The target is the bacterial ribonuclease VapC.

Target sequence: MSSLLLDTDILINLLRGNVAARDFLADSLEEHELCCSVISIAEIWTGMRPHEEQATRRLVDSLKIVEINRTIAEKAGSFKGTTKSHALELDDCLIAATAFCTGATLATGNGKHYPMKEIRKVVVKM

Starting minibinder, the first baseline: MEAIKYAKEAIKKGEVDKEIAERFINLAILIYNASTPKEKKEYSKLFMILFKRIVKRYKKAKAQ

Computed backbone of the complex, before any changes:
Amino acid sequence: MSSLLLDTDILINLLRGNVAARDFLADSLEEHELCCSVISIAEIWTGMRPHEEQATRRLVDSLKIVEINRTIAEKAGSFKGTTKSHALELDDCLIAATAFCTGATLATGNGKHYPMKEIRKVVVKM
Amino acid sequence: MEAIKYAKEAIKKGEVDKEIAERFINLAILIYNASTPKEKKEYSKLFMILFKRIVKRYKKAKAQ
Repeated sequence: MSSLLLDTDILINLLRGNVAARDFLADSLEEHELCCSVISIAEIWTGMRPHEEQATRRLVDSLKIVEINRTIAEKAGSFKGTTKSHALELDDCLIAATAFCTGATLATGNGKHYPMKEIRKVVVKM
Repeated sequence: MEAIKYAKEAIKKGEVDKEIAERFINLAILIYNASTPKEKKEYSKLFMILFKRIVKRYKKAKAQ
């Protein structure tokens, strides 16, 4: 069973009732272990409203949470330093490095945010 | 939802990894609560099929 690392935008779309995000997650359970980075948790908490907390906590409890260790941090810095895109943020690099170091496929609605050729991506139309 | 009852029984019987089953239960509840009555019927069928496969994989892996 392979791992699927869910980018922040997929998680936010699920919480906001997007049918494509919901269907993608449900269909992915057959073949994948669903994961997310602690970076995505931080991003979700940044925008979370009080009435969303229960659903948000349930979503996080439905996923395997991947923490940032030294290996992932070093790889993220390498992605940031060697990728020419000036729009590439360190948070994106940390998520990409998490997918790379764990062997997970990155699922995202914004494939252009991840120009690194080293990672496997699935783009979800939402 | 019937799949959630099945998952909880499987945990009690030791037929599945508890952490995997609890993550499944949380996702099933979240998706179910975000669904129309028609969609709930379809997801109920889907989640039962998926959880039975999870139990089967666990039993196969444990036997090896």

All structures and outcomes below are computed predictions, and none has been confirmed by experiment.

Q: Suppose the binder receives the edit I31M. What happens to binding?

A: Predicted binding decreases sharply. In the baseline, Ile31 on the binder's second helix rests against the target's Arg22 and Ala26. With methionine there, the binder cannot be placed reliably, so there are no new contacts to compare. A compact, branched side chain may fit this spot better than a long, flexible one. The baseline stands.

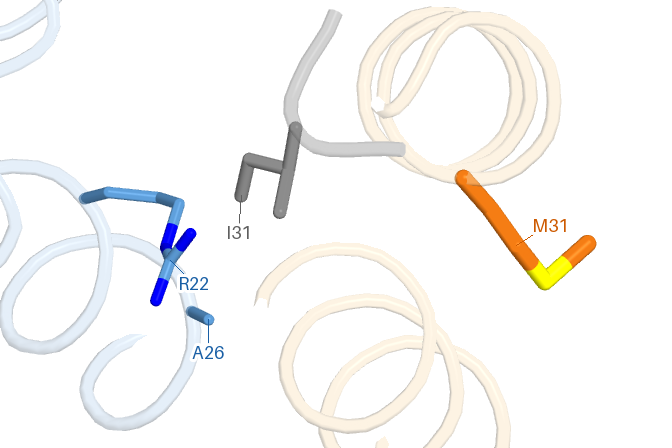
I31M laid onto the baseline's pose, with the old side chain in gray, the new one in orange, and target Arg22 and Ala26 in blue. In every panel, a dashed line is a polar contact in that particular model; the description keeps to bonds found in a majority of the models.

Q: For binding to the target, is the I29T candidate an upgrade or a downgrade?

A: A large predicted downgrade. Binder Ile29, on the second helix, lies against target Arg58, whereas the smaller, more polar threonine finds no lasting partner. Binder Asn26 also loses its hydrogen bond to that arginine. Isoleucine may help hold the arginine in position, and it stays in the baseline.

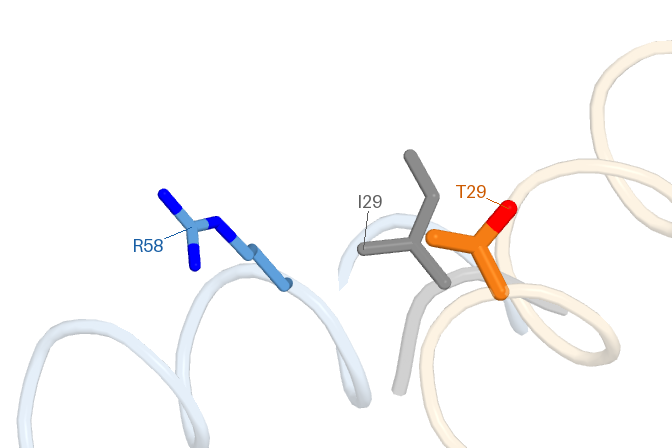
I29T beside target Arg58.

Q: Could you say whether R23K is a favorable edit for binding the target?

A: No, it is predicted to be highly unfavorable. Arg23, on the binder's second helix, forms a salt bridge with target Glu33 and leans on target Ser62, Leu63 and Lys64. The lysine candidate yields no trustworthy bound arrangement. Since both residues are positive, arginine's reach or its broad, flat tip probably matters beyond the charge. The edit is dropped.

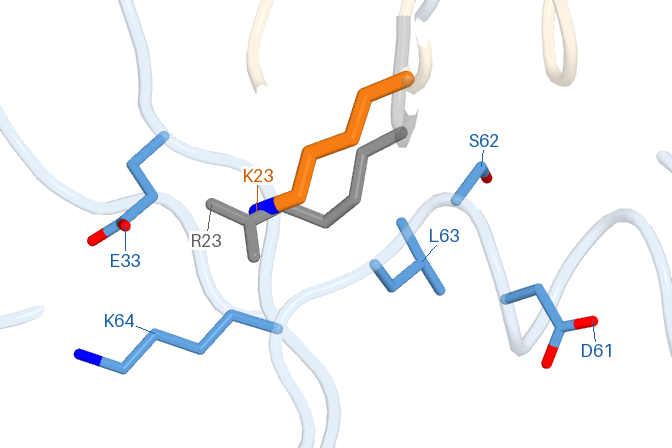
R23K with target Glu33, Asp61, Ser62, Leu63 and Lys64.

Q: What consequence does R57F have for binding?

A: Modelled binding becomes much weaker. Arg57, on the binder's third helix, only grazes target Met1, and phenylalanine makes no consistent contact. Elsewhere, binder Asn26 loses its hydrogen bond to the backbone of target Asp61. These small differences do not readily explain so large a decline. The baseline keeps arginine.

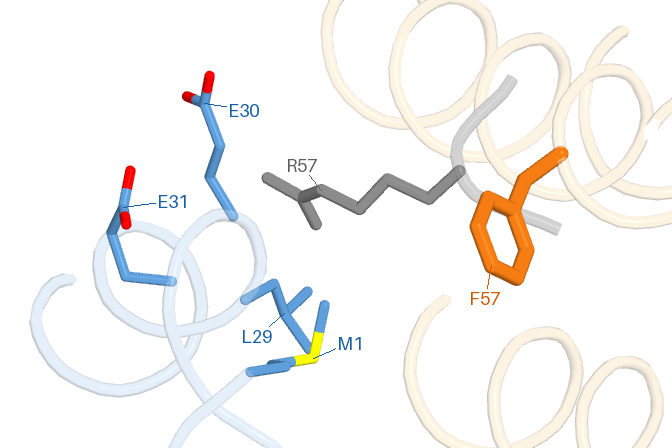
R57F with target Met1, Leu29, Glu30 and Glu31.

Q: Would R57V tighten or loosen the grip on the target?

A: It is expected to loosen it greatly, and is discarded. Valine gives up the faint touch on target Met1, although binder Leu46 now meets target Ala26 and binder Arg53 hydrogen-bonds to the backbone of target Glu30. Those gains do not explain the result. Like phenylalanine, valine removes a positive charge near target Glu30 and Glu31, which may cost some longer-range attraction.

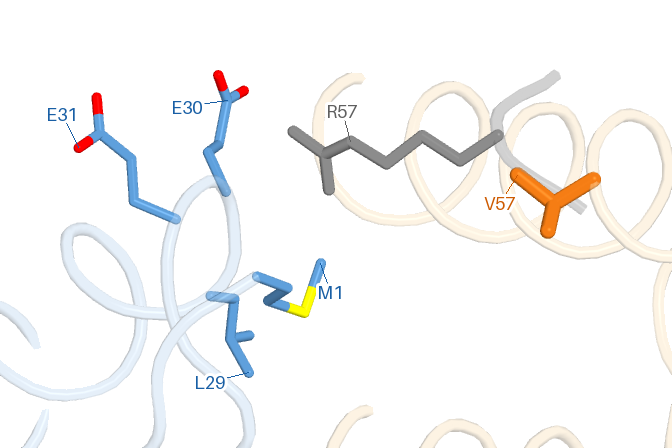
R57V with target Met1, Leu29, Glu30 and Glu31.

Q: Briefly, what does N26D do to binding?

A: It severely impairs predicted binding. Asn26, on the binder's second helix, nestles among target Arg58, Asp61 and Ser62, hydrogen-bonding to the arginine and to the aspartate's backbone. Its replacement merely brushes target Ser62. Aspartate has nearly the shape of asparagine, but its side chain cannot donate a hydrogen bond, and its charge is probably repelled by target Asp61. Asparagine stays.

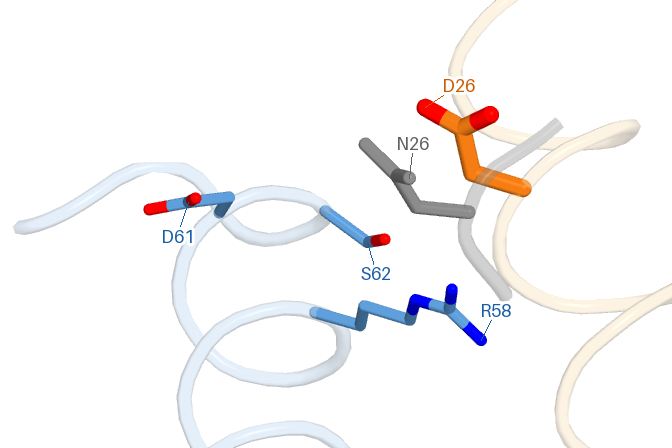
N26D among target Arg58, Asp61 and Ser62.

Q: If I29D is introduced, what happens to binding?

A: Computed binding decreases. Aspartate exchanges isoleucine's packing against target Arg58 for a salt bridge with it. Meanwhile, binder Asn26 loses its hydrogen bond to that arginine, and binder Arg23 slips off target Ser62 and Leu63. The charge pair and some new packing elsewhere apparently fail to repay those losses, so the baseline is unchanged.

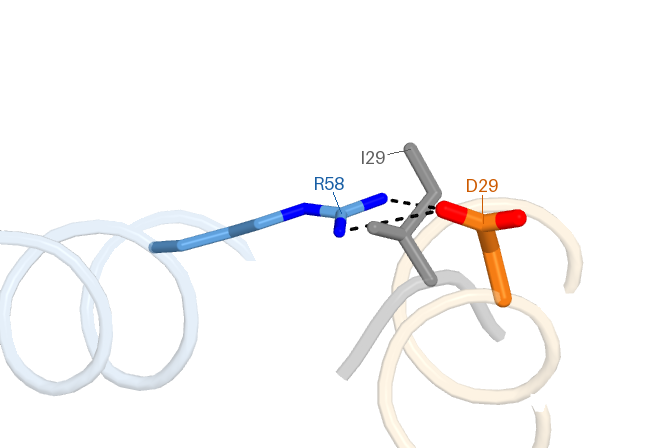
I29D beside target Arg58.

Q: Is the L27R candidate an upgrade or a downgrade for binding?

A: Neither; the prediction is a sideways move. Leu27, on the binder's second helix, sits against target Leu29 and Ser62. Arginine keeps these partners, extends to target Leu25 and Leu34, and hydrogen-bonds to the backbones of target Glu31 and Ser62. Its long carbon stem seems able to stand in for leucine. However, binder Arg23 loses its salt bridge to target Glu33, and binder Asn26 its bond to the backbone of target Asp61. Gains and losses plausibly cancel, and the baseline retains leucine.

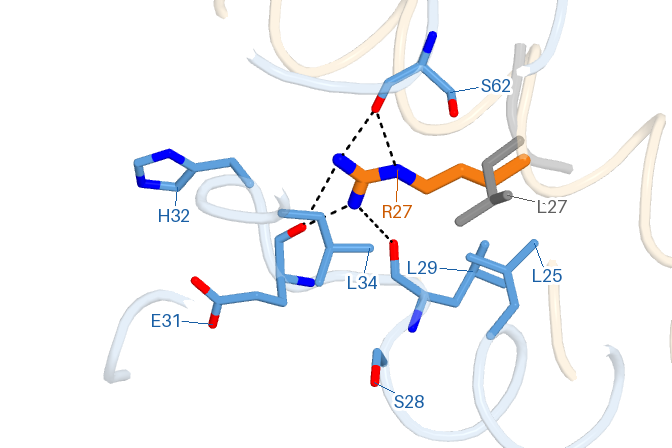
L27R with target Leu25, Leu29, Glu31, Leu34 and Ser62.

Q: Could you say whether I29E favors binding to the target?

A: No, it is computed to be very unfavorable. Like aspartate, glutamate forms a salt bridge with target Arg58 in place of isoleucine's packing, while binder Asn26 loses both its hydrogen bond and its packing with that arginine. An attractive charge pair may be a poor bargain when it disturbs a neighbor's interactions. The edit is set aside.

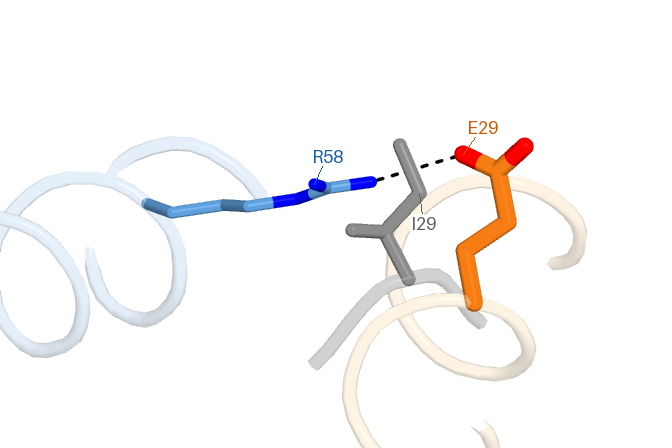
I29E beside target Arg58.

Q: What is the consequence of L46P for binding?

A: Binding is predicted to become far weaker. Leu46, on the binder's third helix, hardly reaches target Ala26, yet the proline candidate has no dependable placement on the target. Proline lacks the backbone hydrogen that helical bonding needs, so a distorted helix is a likelier cause than the loss of so light a contact. Leucine remains.

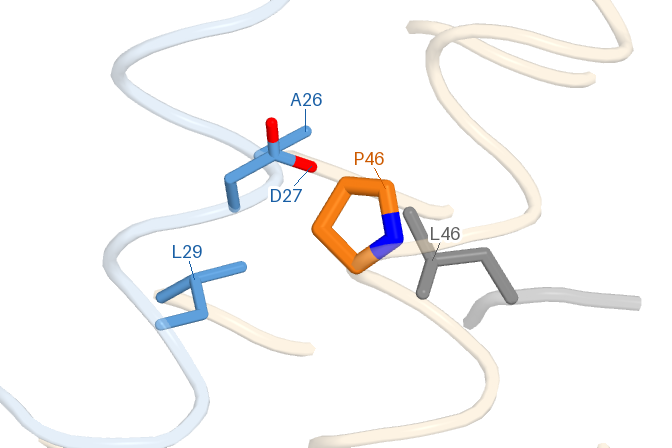
L46P laid onto the baseline's pose, with target Ala26, Asp27 and Leu29.

Q: Would R57L tighten or loosen the binder's hold?

A: It loosens the modelled hold considerably, and the baseline stands. The glancing contact with target Met1 goes and nothing changes elsewhere, so the contacts offer little explanation. Leucine suits helices well, which points away from a backbone problem and toward the lost charge it shares with the phenylalanine and valine edits.

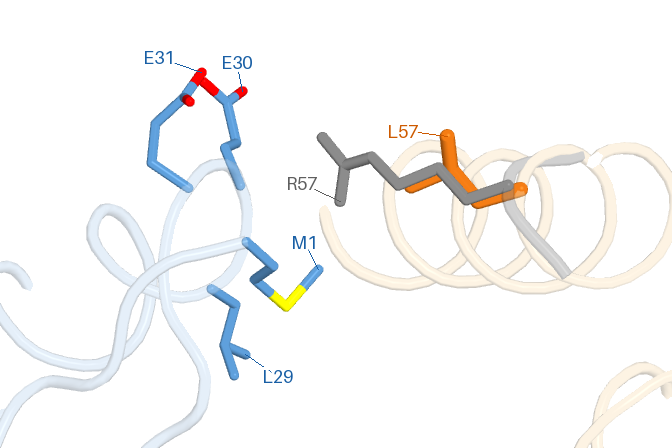
R57L with target Met1, Leu29, Glu30 and Glu31.

Q: In short, how does F47L affect binding?

A: It greatly impairs computed binding. Phe47, on the binder's third helix, presses against target Leu29, which the smaller leucine only skims. Being hydrophobic is apparently not enough here, and the side chain may need the ring's bulk to span the gap. The baseline keeps phenylalanine.

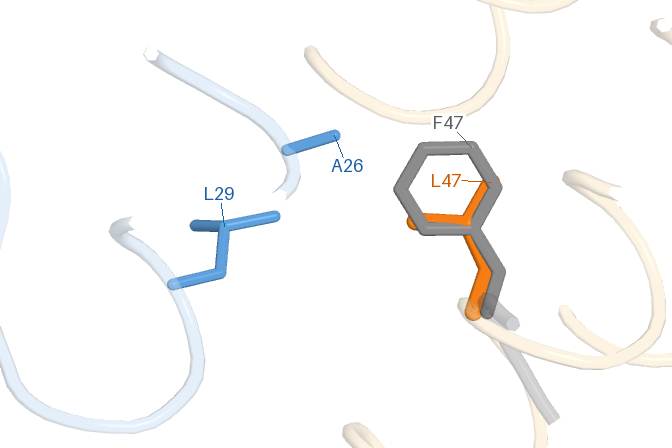
F47L with target Ala26 and Leu29.

Q: Suppose the edit is A34Q. What happens to binding?

A: Predicted binding increases. Ala34, on the binder's second helix, scarcely reaches target Arg22. Glutamine lies against that arginine, bonds to it through its own backbone, and also hydrogen-bonds to the backbone of target Leu14. A longer side chain with a polar tip seems to use partners that alanine cannot reach. Nearby, binder Leu46 and Phe47 take over from binder Ile31 on target Ala26, with the phenylalanine leaving target Leu29. A34Q is carried forward into the baseline.

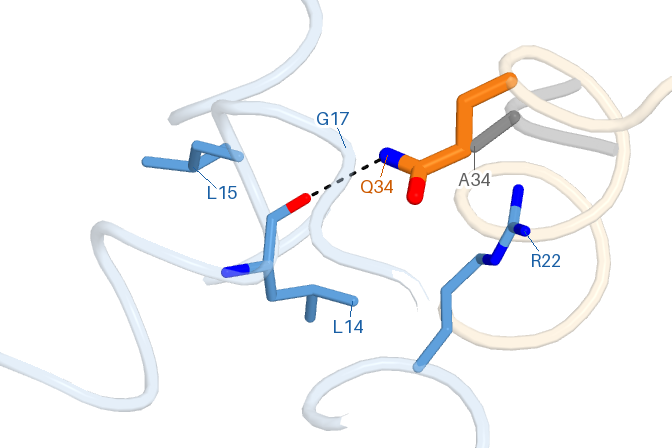
A34Q with target Leu14, Leu15, Gly17 and Arg22.

Q: On the baseline carrying A34Q, is L27E an upgrade or a downgrade?

A: A steep downgrade in predicted binding. Binder Leu27 now contacts target Leu25, Leu29 and Ser62, and with glutamate no convincing complex emerges. Arginine was tolerated here on the earlier baseline, so the position does not seem to reject every charge. More likely, glutamate is too short to cover the leucines while keeping its charge clear of them, and the target's nearby acidic residues may repel it. The edit is dropped.

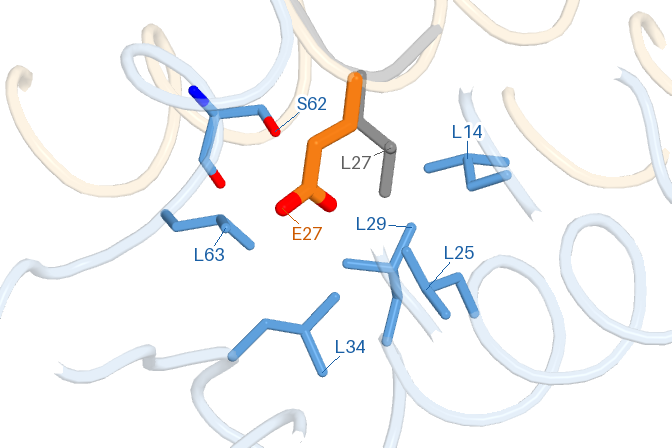
L27E laid onto the baseline's pose, with target Leu14, Leu25, Leu29, Leu34, Ser62 and Leu63.

Q: With A34Q in place, could you say whether R57L is favorable for binding?

A: No, the prediction is unfavorable. In this baseline, binder Arg57 hydrogen-bonds to the backbone of target Glu30. Leucine's side chain cannot do so and finds no stable partner, and binder Arg53 loses its salt bridge to the same glutamate. This again suggests that the target's acidic loop prefers a positive neighbor. Arginine is retained.

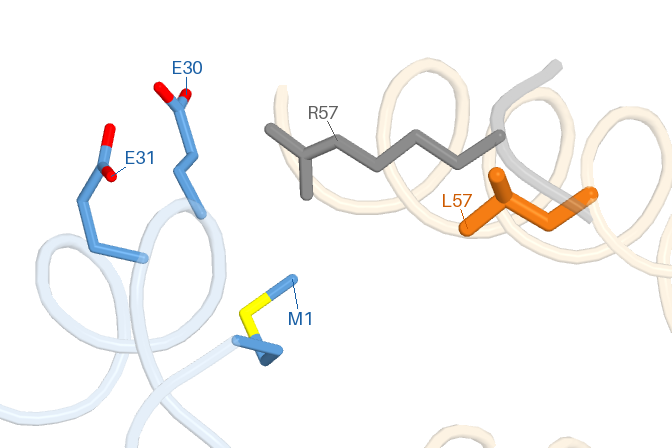
R57L with target Met1, Glu30 and Glu31.

Q: What consequence does L30M have for binding to the target?

A: Computed binding becomes much weaker. Leu30, on the binder's second helix, fits among target Leu14, Ala55, Arg58 and Leu59. Methionine keeps only target Leu59, and farther off, binder Gln34 no longer lies against target Arg22. Leucine's forked end probably fills this site in a way that an unbranched chain does not. The baseline holds.

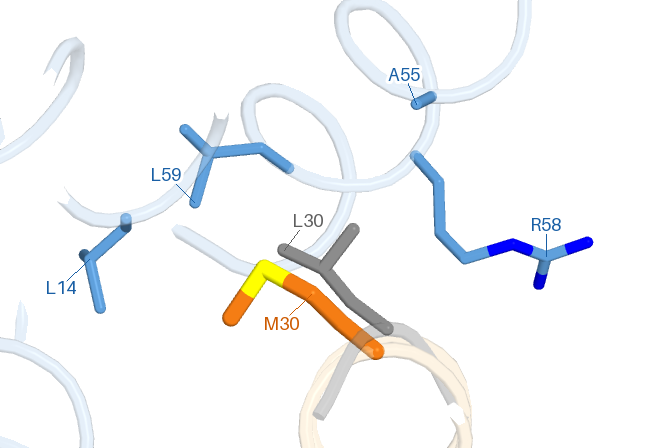
L30M among target Leu14, Ala55, Arg58 and Leu59.

Q: Would I29E tighten or loosen the grip of the baseline carrying A34Q?

A: It is expected to loosen it a great deal. Isoleucine's packing against target Arg58 is lost, and this time glutamate forms no lasting contact in return. Binder Asn26 also loses its hydrogen bonds to target Arg58 and the backbone of target Asp61. Every polar replacement tried here breaks the asparagine's bond to that arginine, which supports a steadying role for binder Ile29. It stays.

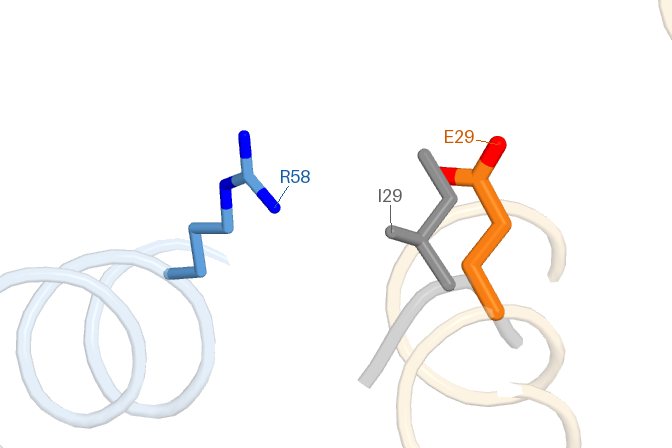
I29E next to target Arg58.

Q: Briefly, what does L50K do to binding?

A: It improves predicted binding. Leu50, on the binder's third helix, rests on target Leu29 and Glu30. Lysine lies along target Asp27 and Glu30, hydrogen-bonds to the backbones of target Asp27 and Leu29, and forms salt bridges with target Glu30 and Glu31. Its carbon stem still provides packing, while its positive tip appears well suited to this acidic patch. Those gains seem to outweigh losses elsewhere, including the salt bridge from binder Arg23 to target Glu33 and the hydrogen bond from binder Ser35 to target Arg22. L50K joins the baseline.

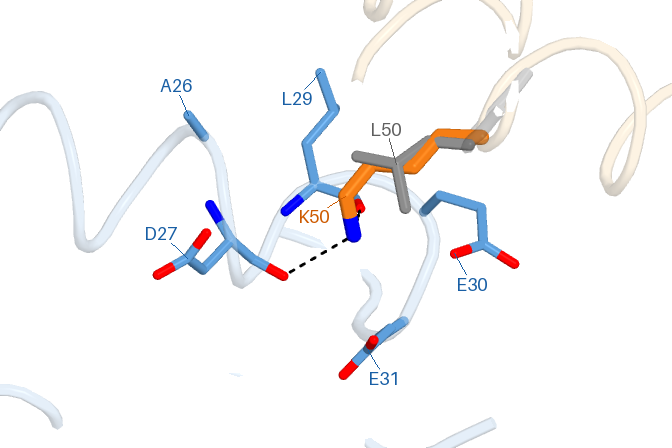
L50K with target Ala26, Asp27, Leu29, Glu30 and Glu31.

The best design overall carries A34Q and L50K. It is predicted to bind far better than the starting minibinder, and its interface is modelled with confidence.

Final sequence: MEAIKYAKEAIKKGEVDKEIAERFINLAILIYNQSTPKEKKEYSKLFMIKFKRIVKRYKKAKAQ

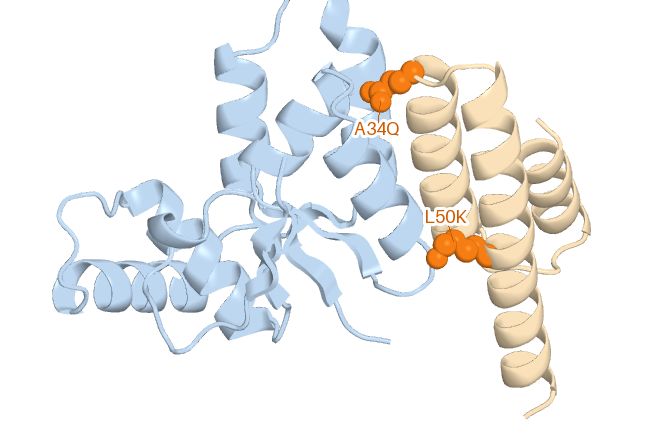
The whole final complex, with the target in pale blue, the binder in pale orange, and the side chains changed by A34Q and L50K as orange spheres.

Against VapC, the predictions favor a binder whose second helix offers closely fitting, branched hydrophobic side chains: Leu30 against target Leu14, Ala55 and Leu59, Ile29 against target Arg58, and Ile31 against target Arg22 and Ala26. Binder position 27 appears to need enough nonpolar length to cover target Leu25 and Leu29, which leucine or arginine can supply. Around these, the predictions favor binder Arg23 along target Ser62 to Lys64, and neutral amides at binder positions 26 and 34, which hydrogen-bond to target Arg58 and the backbone of target Leu14, respectively.

On the third helix, they favor the bulky ring of binder Phe47 over target Ala26 and Leu29, and long, positive side chains at binder positions 50, 53 and 57, facing the acidic loop around target Glu30 and Glu31. Binder Glu39 and Tyr43 engage target Arg22, though they, like binder Arg53, were never edited, so their importance is untested.

The predictions disfavor acidic residues at binder positions 26, 27 and 29, even where a salt bridge is on offer, as well as hydrophobic residues at 57 and proline at 46. They also disfavor the mild-looking edits R23K, I29T, L30M, I31M and F47L, which suggests that this surface selects for a side chain's reach and shape as well as its chemical class.